# A nanobody against a Microlunatus HPt domain

The target was a histidine-containing phosphotransfer (HPt) domain protein from Microlunatus: MGAMTDSDRPSPSPEAVFDSISAQAQETNRIRVEALAEVILRSDPTGLSEDDRRQAKDLAHQIAGSAGTFGFDLASEVARQVEQLLLREPDSAQLAELEQQVVELRSALA

The starting binder was a nanobody of 124 residues: QVQLQESGGGLVQTGGSLRLSCKASGRTSSLNYMAWSRQAPGKQREFVASILFKLDLTYYSGSVKGRFTVSRDNAKETVYLQMNDLKPEDSAVYYCAASEGLRGARELEVYDYWGRGTQVTVSS

Modelled complex:
């Protein structure tokens, strides 16, 4: 038997293509949430730097959009809450809430 | 099975610039992070800068932020550290490191691969 050519292979179903793209998006969001967690959960108690806040906000925004697109609605909603907490410099109560929400988001994307 | 080789160290006057290179070889396709650290005599090794390849995110210690820039080439095999406005306290052996893990923004303990180092000396 010779090797199959590309023309002999069945085309993947639309469902299989979607599942593959969705899996890649989830992998990227896992990388994003780990980067977000490294910024938020390892911050000095004296506060979150402005650059770290903006980076974390952008990561949360990207997670929310990608998760929403692929139907991961819980992760998308938690990421939007994280993004909202990062729109401005958080006070200490908001930092505690932010840390809790990042732990939840990390779990939802695991 | 990743090997790292730093280059570009040397002697420079205060206010000068240097560019360090770190070439990675071996099984580099699985690397997620590369970082620069430094160690001055009598001090602990400290984090300088890192880059997360998949997201093109960069991280800096407070002591170098605004003066140093980490970057990579398109092949992901070489990482650079552009060091501007150098000060005598920047004098150290600079080490390149790499990790296959999902963590490593500012924590050197997660890095498994290390180069031999290159000396940077900033004179008055």
């Amino acid at each position: 038997m010779g090797a199959m050519t590309d023309s002999d292979r069945p085309s993947p179903s639309p469902e299989a293509v979607f599942d593959s793209i969705s899996a890649q998006a989830q992998e990227t969001n896992r990388i994003r949430v780990e980067a977000l967690a490294e910024v938020i959960l390892r911050s000095d108690p004296t506060g979150l730097s402005e650059d770290d806040r903006r980076q974390a906000k952008d990561l949360a925004h990207q997670i929310a959009g990608s998760a929403g697109t692929f139907g991961f609605d819980l992760a998308s909603e938690v990421a939007r809450q994280v993004e909202q907490l990062l729109l401005r410099e958080p006070d200490s109560a908001q930092l505690a809430e932010l840390e809790q929400q990042v732990v939840e988001l990390r779990s939802a994307l695991a | 099975q990743v090997q790292l080789q730093e280059s570009g160290g040397g002697l420079v006057q205060t206010g000068g610039s240097l560019r360090l290179s770190c070439k990675a070889s071996g099984r580099t396709s699985s690397l997620n992070y590369m970082a620069w650290s430094r160690q001055a005599p009598g001090k602990q090794r400290e984090f300088v800068a890192s880059i997360l390849f998949k997201l093109d995110l960069t991280y800096y210690s407070g002591s170098v932020k605004g003066r140093f820039t980490v970057s990579r080439d398109n092949a992901k095999e070489t990482v650079y550290l552009q060091m501007n406005d150098l000060k005598p306290e920047d004098s150290a052996v600079y080490y390149c490191a790499a990790s296959e893990g999902l963590r490593g923004a500012r924590e050197l303990e997660v890095y498994d691969y290390w180069g031999r180092g290159t000396q940077v000396t900033v004179s008055s």

## The helical site

Residues are numbered sequentially along each chain, not by an antibody scheme. Every structure and effect on binding described here came from computation rather than experiment.

The site lay on helices. It combined nonpolar side chains (target Ile31, Ala35, Val39 and Leu59) with acidic ones (Glu27, Glu34, Glu38, Asp51 and Asp52). The binder's CDR2 loop covered Ile31, Arg32, Gln55 and Leu59, its CDR1 and CDR3 loops converged on Glu38, and its framework Lys65 paired with Asp51.

Each round made replacements in the best design so far, called the reference, and they were kept only if predicted binding improved. Replacements came in groups, so an outcome belonged to the whole group.

## CDR2 and CDR3 across the helices

Round 1 changed binder Leu52 to Val and Arg106 to Gln. The leucine had grazed target Ile31 and Ala35, and the arginine had formed a salt bridge with target Asp52. Were the binder to take on this pair, the predicted result would be a loss of binding. No reliable pose emerged. Glutamine can hydrogen-bond but has no charge to offer an aspartate, which may have mattered.

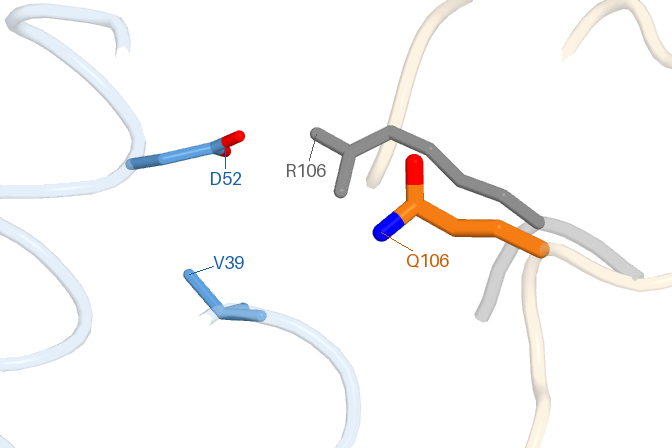
Binder Arg106 to Gln, overlaid on the earlier pose near target Val39 and Asp52, with the old side chain gray, the new one orange and target residues blue. These views use one predicted model apiece and draw its polar contacts as dashes; the text goes by what most predictions agree on, which may be fewer bonds.

Round 2 changed binder Arg103 to Gln and Gly104 to Met. Arg103 had rested against target Glu38, close to the like charges of target Arg42 and Arg106, while the Gly104 backbone hydrogen-bonded to Glu38. In summary, the pair was a predicted setback. The complex could not be modelled with confidence. Glycine permits backbone angles that other residues resist, so methionine may have distorted the loop.

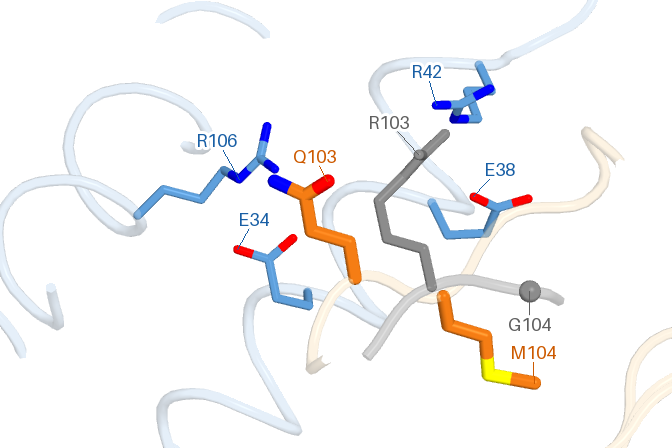
Binder Arg103 to Gln and Gly104 to Met, with target Glu34, Glu38, Arg42 and Arg106.

Round 3 changed binder Tyr59 to Leu and Ala105 to Ser. Tyr59 had lain against target Gln55, and Ala105 had met target Glu38 through both packing and a backbone hydrogen bond. Predicted affinity decreased relative to the reference. The placement was uncertain, but losing the broad aromatic face beside Gln55 was one plausible cost.

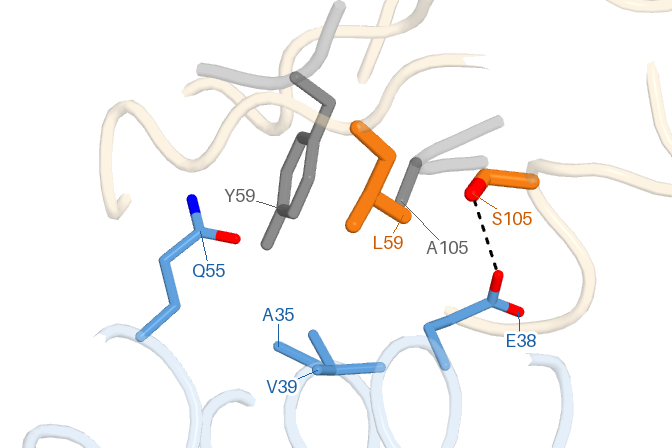
Binder Tyr59 to Leu and Ala105 to Ser, with target Ala35, Glu38, Val39 and Gln55.

Round 4 changed binder Leu57 to Gly, Arg103 to Phe and Ala105 to Val. Leu57 had covered target Gln55 and Leu59, and the other two had adjoined target Glu38. Carrying these replacements, the binder was impaired in modelled binding and had no dependable pose. Glycine left nothing to cover Leu59, and branched valine may have crowded Glu38.

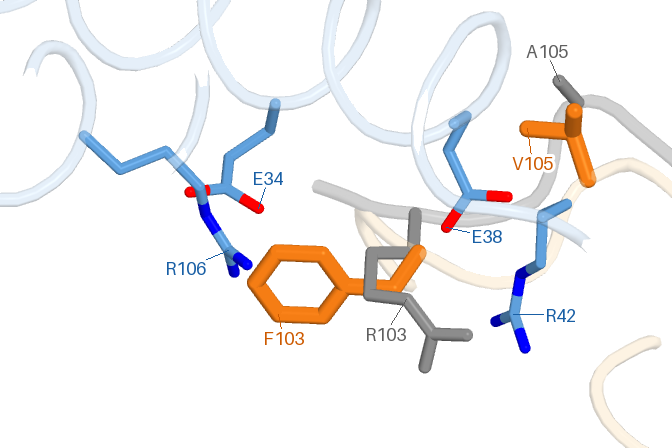
Binder Arg103 to Phe and Ala105 to Val, with target Glu34, Glu38, Arg42 and Arg106.

Round 5 changed binder Lys54 to Tyr and Leu102 to Ile, whose original side chains had touched target Ile31 and Glu34, respectively. Were the binder to adopt both, it would be expected to bind less well. No trustworthy arrangement was found. A lysine's flexible carbon chain can drape over a nonpolar group, which a rigid ring may have done less well.

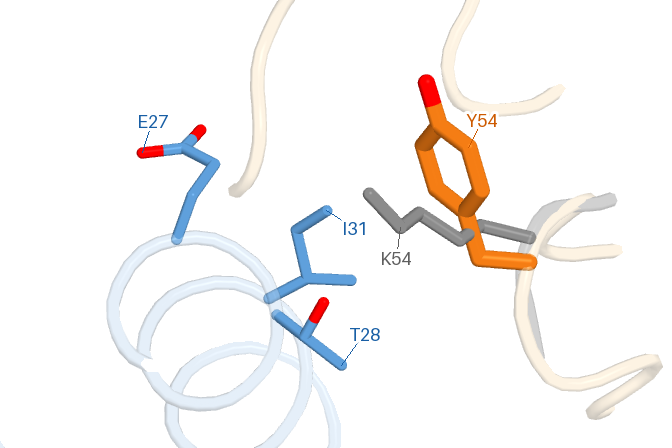
Binder Lys54 to Tyr, with target Glu27, Thr28 and Ile31.

## Around target Glu38

Round 6 changed binder Tyr33 to Arg, Gly104 to Ser and Arg106 to Tyr. Tyr33 and the Gly104 backbone had hydrogen-bonded to target Glu38, and Arg106 had paired with target Asp52. The trio amounted to a computed setback. With the pose unresolved, the cause was unclear, though both the flexible glycine and the partner for Asp52 were gone.

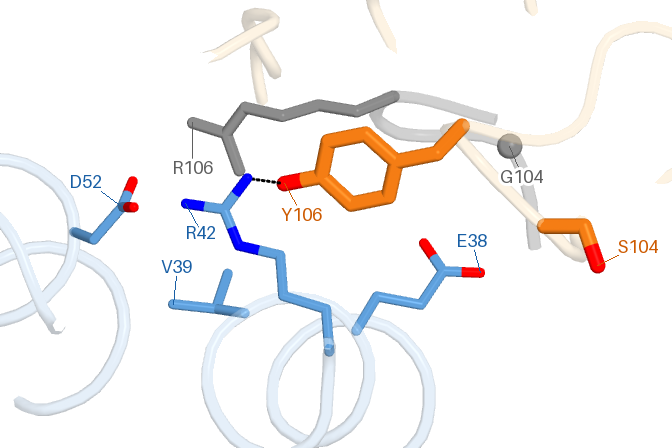
Binder Arg106 to Tyr and Gly104 to Ser, with target Glu38, Val39, Arg42 and Asp52.

Round 7 changed binder Leu31 to Ile and Tyr33 to Arg. Leu31 had made no lasting contact, whereas Tyr33 had hydrogen-bonded to target Glu38. Predicted affinity increased greatly, and this design became the reference. Ile31 stayed clear of the target, while Arg33 formed a salt bridge with Glu38. Binder Glu107 lost its packing and salt bridge with target Arg42. The new charge pair probably helped, although it was never isolated, and the same arginine had not rescued round 6.

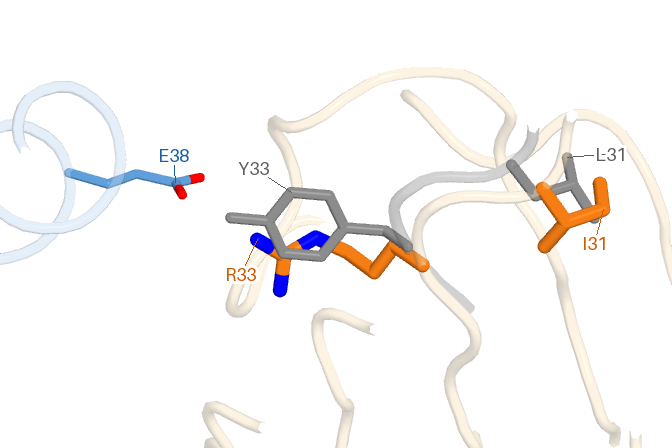
Binder Tyr33 to Arg and Leu31 to Ile, with target Glu38.

Round 8 changed binder Arg33 to Tyr, Phe53 to Leu and Glu107 to Arg. Arg33 had paired with target Glu38, Glu107 had sat near that same negative charge, and Phe53 had made no steady contact. With these replacements, the binder was weaker than the reference in predicted binding. None of the new residues held a contact. Binder Leu102 and Arg103 now packed against target Glu34, and Arg103 took over the salt bridge to Glu38, apparently without making up the difference.

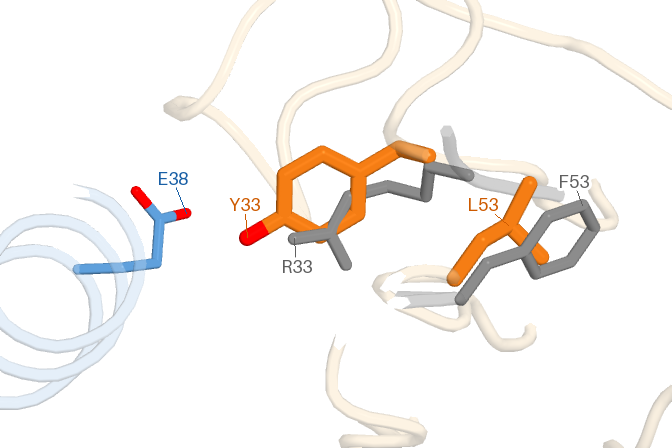
Binder Arg33 to Tyr and Phe53 to Leu, with target Glu38.

Round 9 changed binder Lys54 to Ala and Arg103 to Phe. Lys54 had leaned on target Ile31, and Arg103 now only brushed target Glu38. Were the binder to accept this pair, a large loss of binding would be predicted. No convincing pose remained. Alanine was probably too short to cover Ile31, and phenylalanine brought a nonpolar ring into charged surroundings.

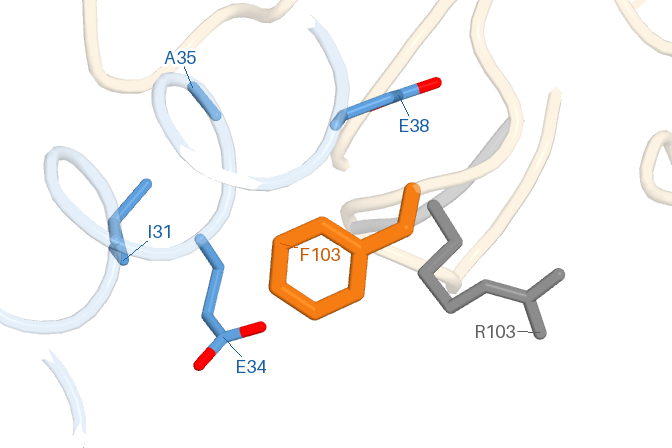
Binder Arg103 to Phe, with target Ile31, Glu34, Ala35 and Glu38.

Round 10 changed binder Arg103 to Lys, at the light contact with target Glu38, and Arg106 to Leu, at the salt bridge with target Asp52. The computed verdict was a severe setback, with no settled pose. Lysine preserved the charge at 103, so suspicion fell more on leucine, which could not pair with Asp52.

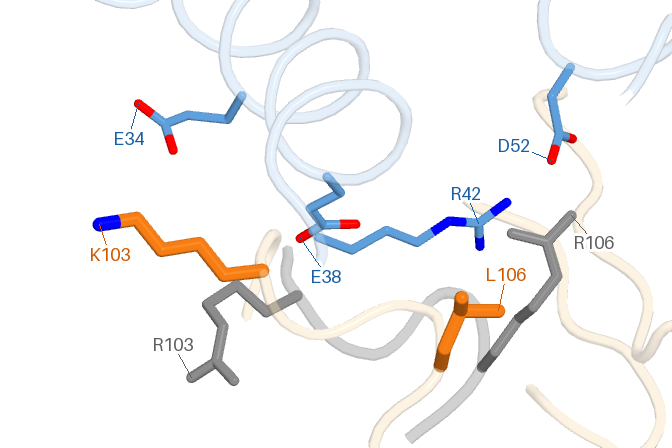
Binder Arg103 to Lys and Arg106 to Leu, with target Glu34, Glu38, Arg42 and Asp52.

Round 11 changed binder Lys54 to Arg and Gly104 to Ser, altering a packing partner of target Ile31 and a backbone partner of target Glu38. Predicted affinity fell sharply, and the binder could not be placed reliably. Both replacements looked mild, but even a small side chain at 104 may have disfavored the loop's shape.

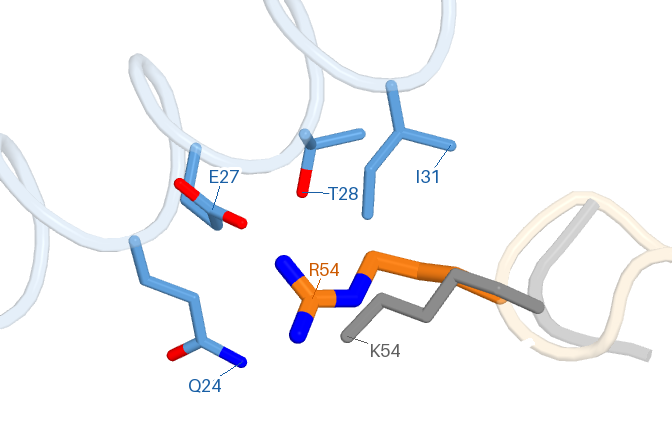
Binder Lys54 to Arg, with target Gln24, Glu27, Thr28 and Ile31.

Round 12 changed binder Lys54 to Ala, Arg103 to Phe and Glu107 to Asn. Lys54 had touched target Ile31, and the other two had lain near target Glu38. Carrying all three, the binder was greatly impaired in modelled binding, again without a credible pose. This was round 9 plus Asn107, so removing the like charge beside Glu38 did not rescue that pair.

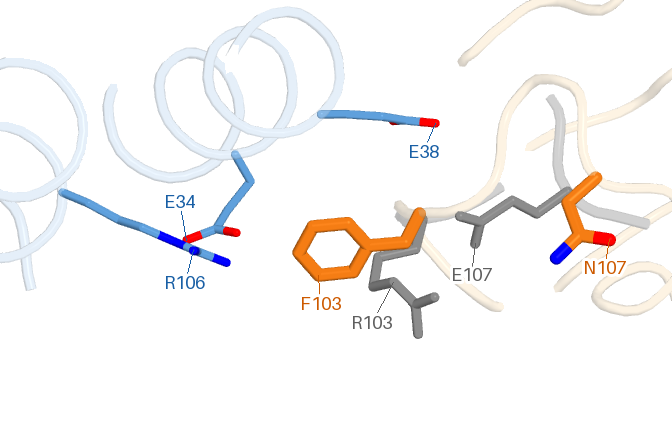
Binder Arg103 to Phe and Glu107 to Asn, with target Glu34, Glu38 and Arg106.

## The Gln55 and Ile31 surfaces

Round 13 changed binder Leu57 to Thr and Tyr59 to Asp. Leu57 had packed against target Gln55 and Leu59, and Tyr59 had both packed against Gln55 and hydrogen-bonded to it. Were the binder to take on these, its predicted binding would be far weaker. The pose was indeterminate. Shorter, more polar side chains probably covered this patch poorly, and aspartate added negative charge toward an acidic helix.

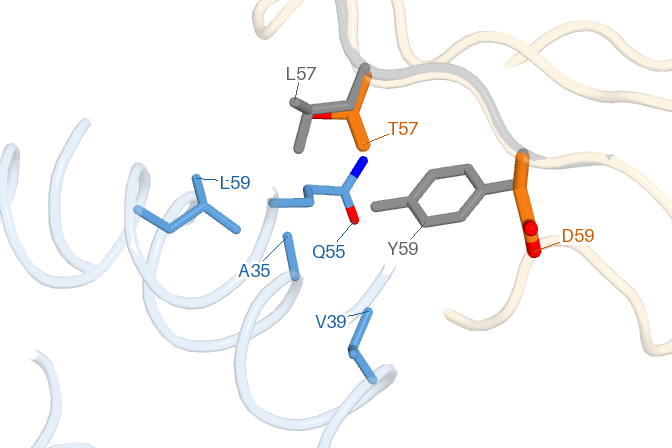
Binder Tyr59 to Asp and Leu57 to Thr, overlaid on the earlier pose with target Ala35, Val39, Gln55 and Leu59.

Round 14 changed binder Leu102 to Trp and Gly104 to Leu. In this reference Leu102 had rested on target Ile31, and the Gly104 backbone had bonded to target Glu38. Together they were a major predicted setback. No firm pose was obtained, and the added bulk may have kept CDR3 from settling against the helix.

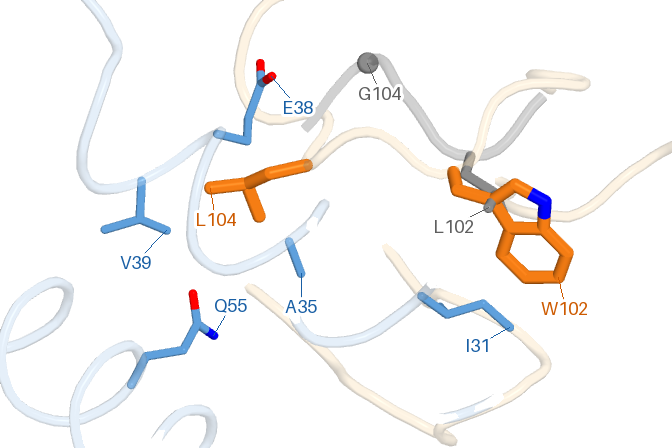
Binder Leu102 to Trp and Gly104 to Leu, with target Ile31, Ala35, Glu38, Val39 and Gln55.

Round 15 changed binder Leu55 to Tyr, Tyr59 to Met and Ala105 to Arg. These had engaged, in turn, target Ile31 and Arg32, target Gln55, and, through the backbone, target Glu38. Expected affinity dropped steeply, leaving no well-defined complex. Methionine lacked tyrosine's hydroxyl for Gln55, and arginine may have been too large at 105, however suitable its charge.

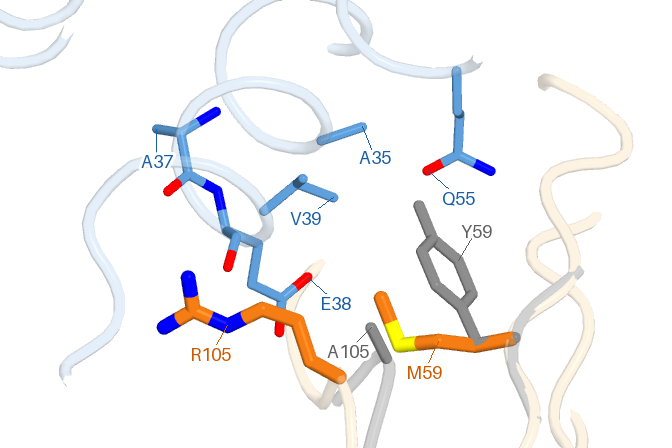
Binder Ala105 to Arg and Tyr59 to Met, overlaid on the earlier pose with target Ala35, Ala37, Glu38, Val39 and Gln55.

Round 16 changed binder Asn32 to Tyr and Phe53 to Leu, neither original residue having held a target contact. So altered, the binder was improved in predicted binding and became the reference. Tyr32 lightly touched target Glu27 and Ile31, Leu53 made no steady contact, and binder Leu102 gained packing against target Glu34. The tyrosine plausibly extended the cover over Ile31, though an indirect effect of Leu53 could not be excluded.

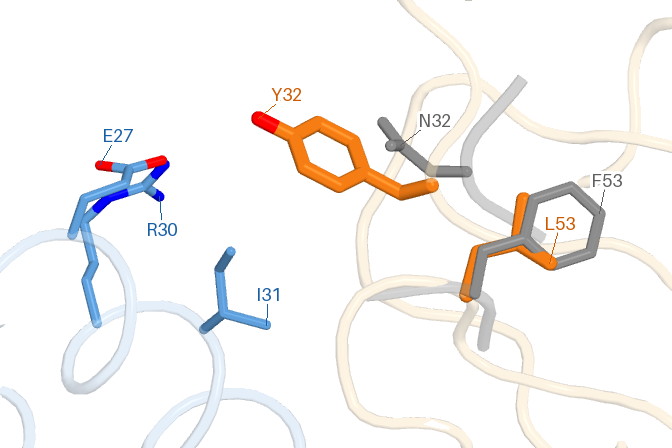
Binder Asn32 to Tyr and Phe53 to Leu, with target Glu27, Arg30 and Ile31.

## The acidic side chains

Round 17 changed binder Arg33 to Thr, Leu102 to Tyr and Arg106 to Lys. The arginines had formed salt bridges with target Glu38 and Asp52, respectively, with Arg106 also near target Arg42. Leu102 had covered target Ile31 and Glu34. Were the binder to acquire all three, the computed loss of binding would be large.

Tyr102 kept the leucine's contacts, but Thr33 and Lys106 held none. Binder Tyr59 let go of target Gln55, and Ala105 lost its backbone bond to Glu38. A new hydrogen bond from binder Tyr32 to target Glu27 and packing of Arg103 on Glu34 evidently did not compensate. Positive charge alone seemed insufficient at 106, perhaps because lysine lacks arginine's reach and forked tip.

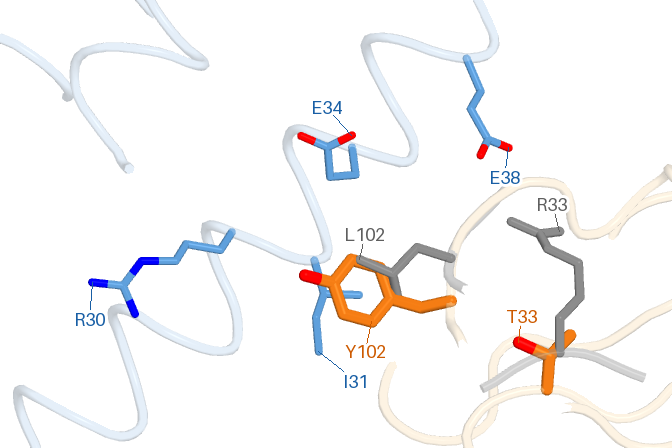
Binder Leu102 to Tyr and Arg33 to Thr, with target Arg30, Ile31, Glu34 and Glu38.

Round 18 changed binder Leu57 to Asp and Ala105 to Gln. Leu57 had covered target Gln55 and Leu59, and the Ala105 backbone had bonded to target Glu38. In sum, this was a heavy predicted setback, and the pose was unreliable. A carboxylate beside Leu59 would be costly to strip of water, and glutamine may have overfilled position 105.

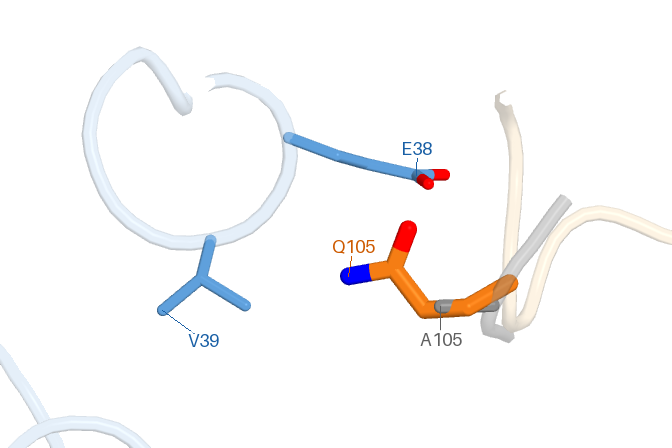
Binder Ala105 to Gln, overlaid on the earlier pose with target Glu38 and Val39.

Round 19 changed binder Arg33 to Tyr, Arg103 to Glu and Glu107 to Arg. All had neighbored target Glu38: Arg33 in a salt bridge, Arg103 by packing and Glu107 as a like charge. Predicted affinity increased, and the replacements were kept. Tyr33 and Glu103 only skimmed Glu38, Arg107 had no lasting contact, and the backbone bonds from binder Gly104 and Ala105 to Glu38 disappeared.

These contacts did not explain the gain. Swapping the charges may have eased repulsion from target Arg42 and Arg106 at position 103 and from Glu38 at 107. The less successful round 8 variant differed only in having Asn32 and Arg103, so Tyr32, Glu103 or both made the difference between them.

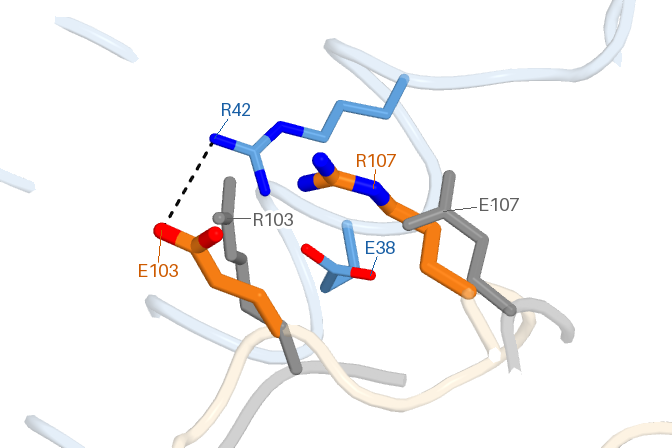
Binder Arg103 to Glu and Glu107 to Arg, with target Glu38 and Arg42.

## What the target asked of a binder

The round 19 design was the best overall, with a confidently modelled interface and far stronger predicted binding than the start. It carried Leu31 to Ile, Asn32 to Tyr, Phe53 to Leu, Arg103 to Glu and Glu107 to Arg, with Tyr33 restored.

Its sequence was: QVQLQESGGGLVQTGGSLRLSCKASGRTSSIYYMAWSRQAPGKQREFVASILLKLDLTYYSGSVKGRFTVSRDNAKETVYLQMNDLKPEDSAVYYCAASEGLEGARRLEVYDYWGRGTQVTVSS

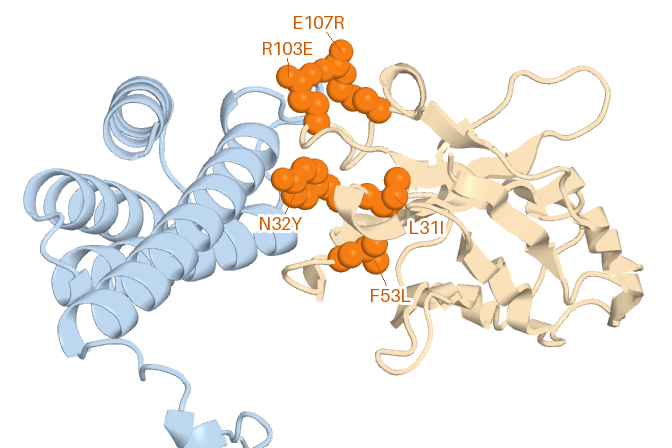
The final complex, with the target pale blue, the binder pale orange and side chains that differ from the start as orange spheres.

The predictions favored nonpolar cover for target Ile31, supplied by binder Tyr32, Leu52, Leu55 and Lys54, presumably through its carbon chain. They favored binder Leu57 over target Gln55 and Leu59, Tyr59 with its ring and hydroxyl at Gln55, and Leu102 against target Glu34. Positive partners suited the two target aspartates: binder Lys65, which was never varied, at Asp51, and Arg106 at Asp52.

Near target Glu38, the predictions favored small residues at binder positions 104 and 105, while a salt bridge from position 33 was dispensable in the right charge context. With the caution that replacements were judged in groups, they argued against enlarging Gly104 or Ala105, putting short or polar residues at 57, removing the ring at 59, and replacing Lys54 or Arg106, even with another positive side chain.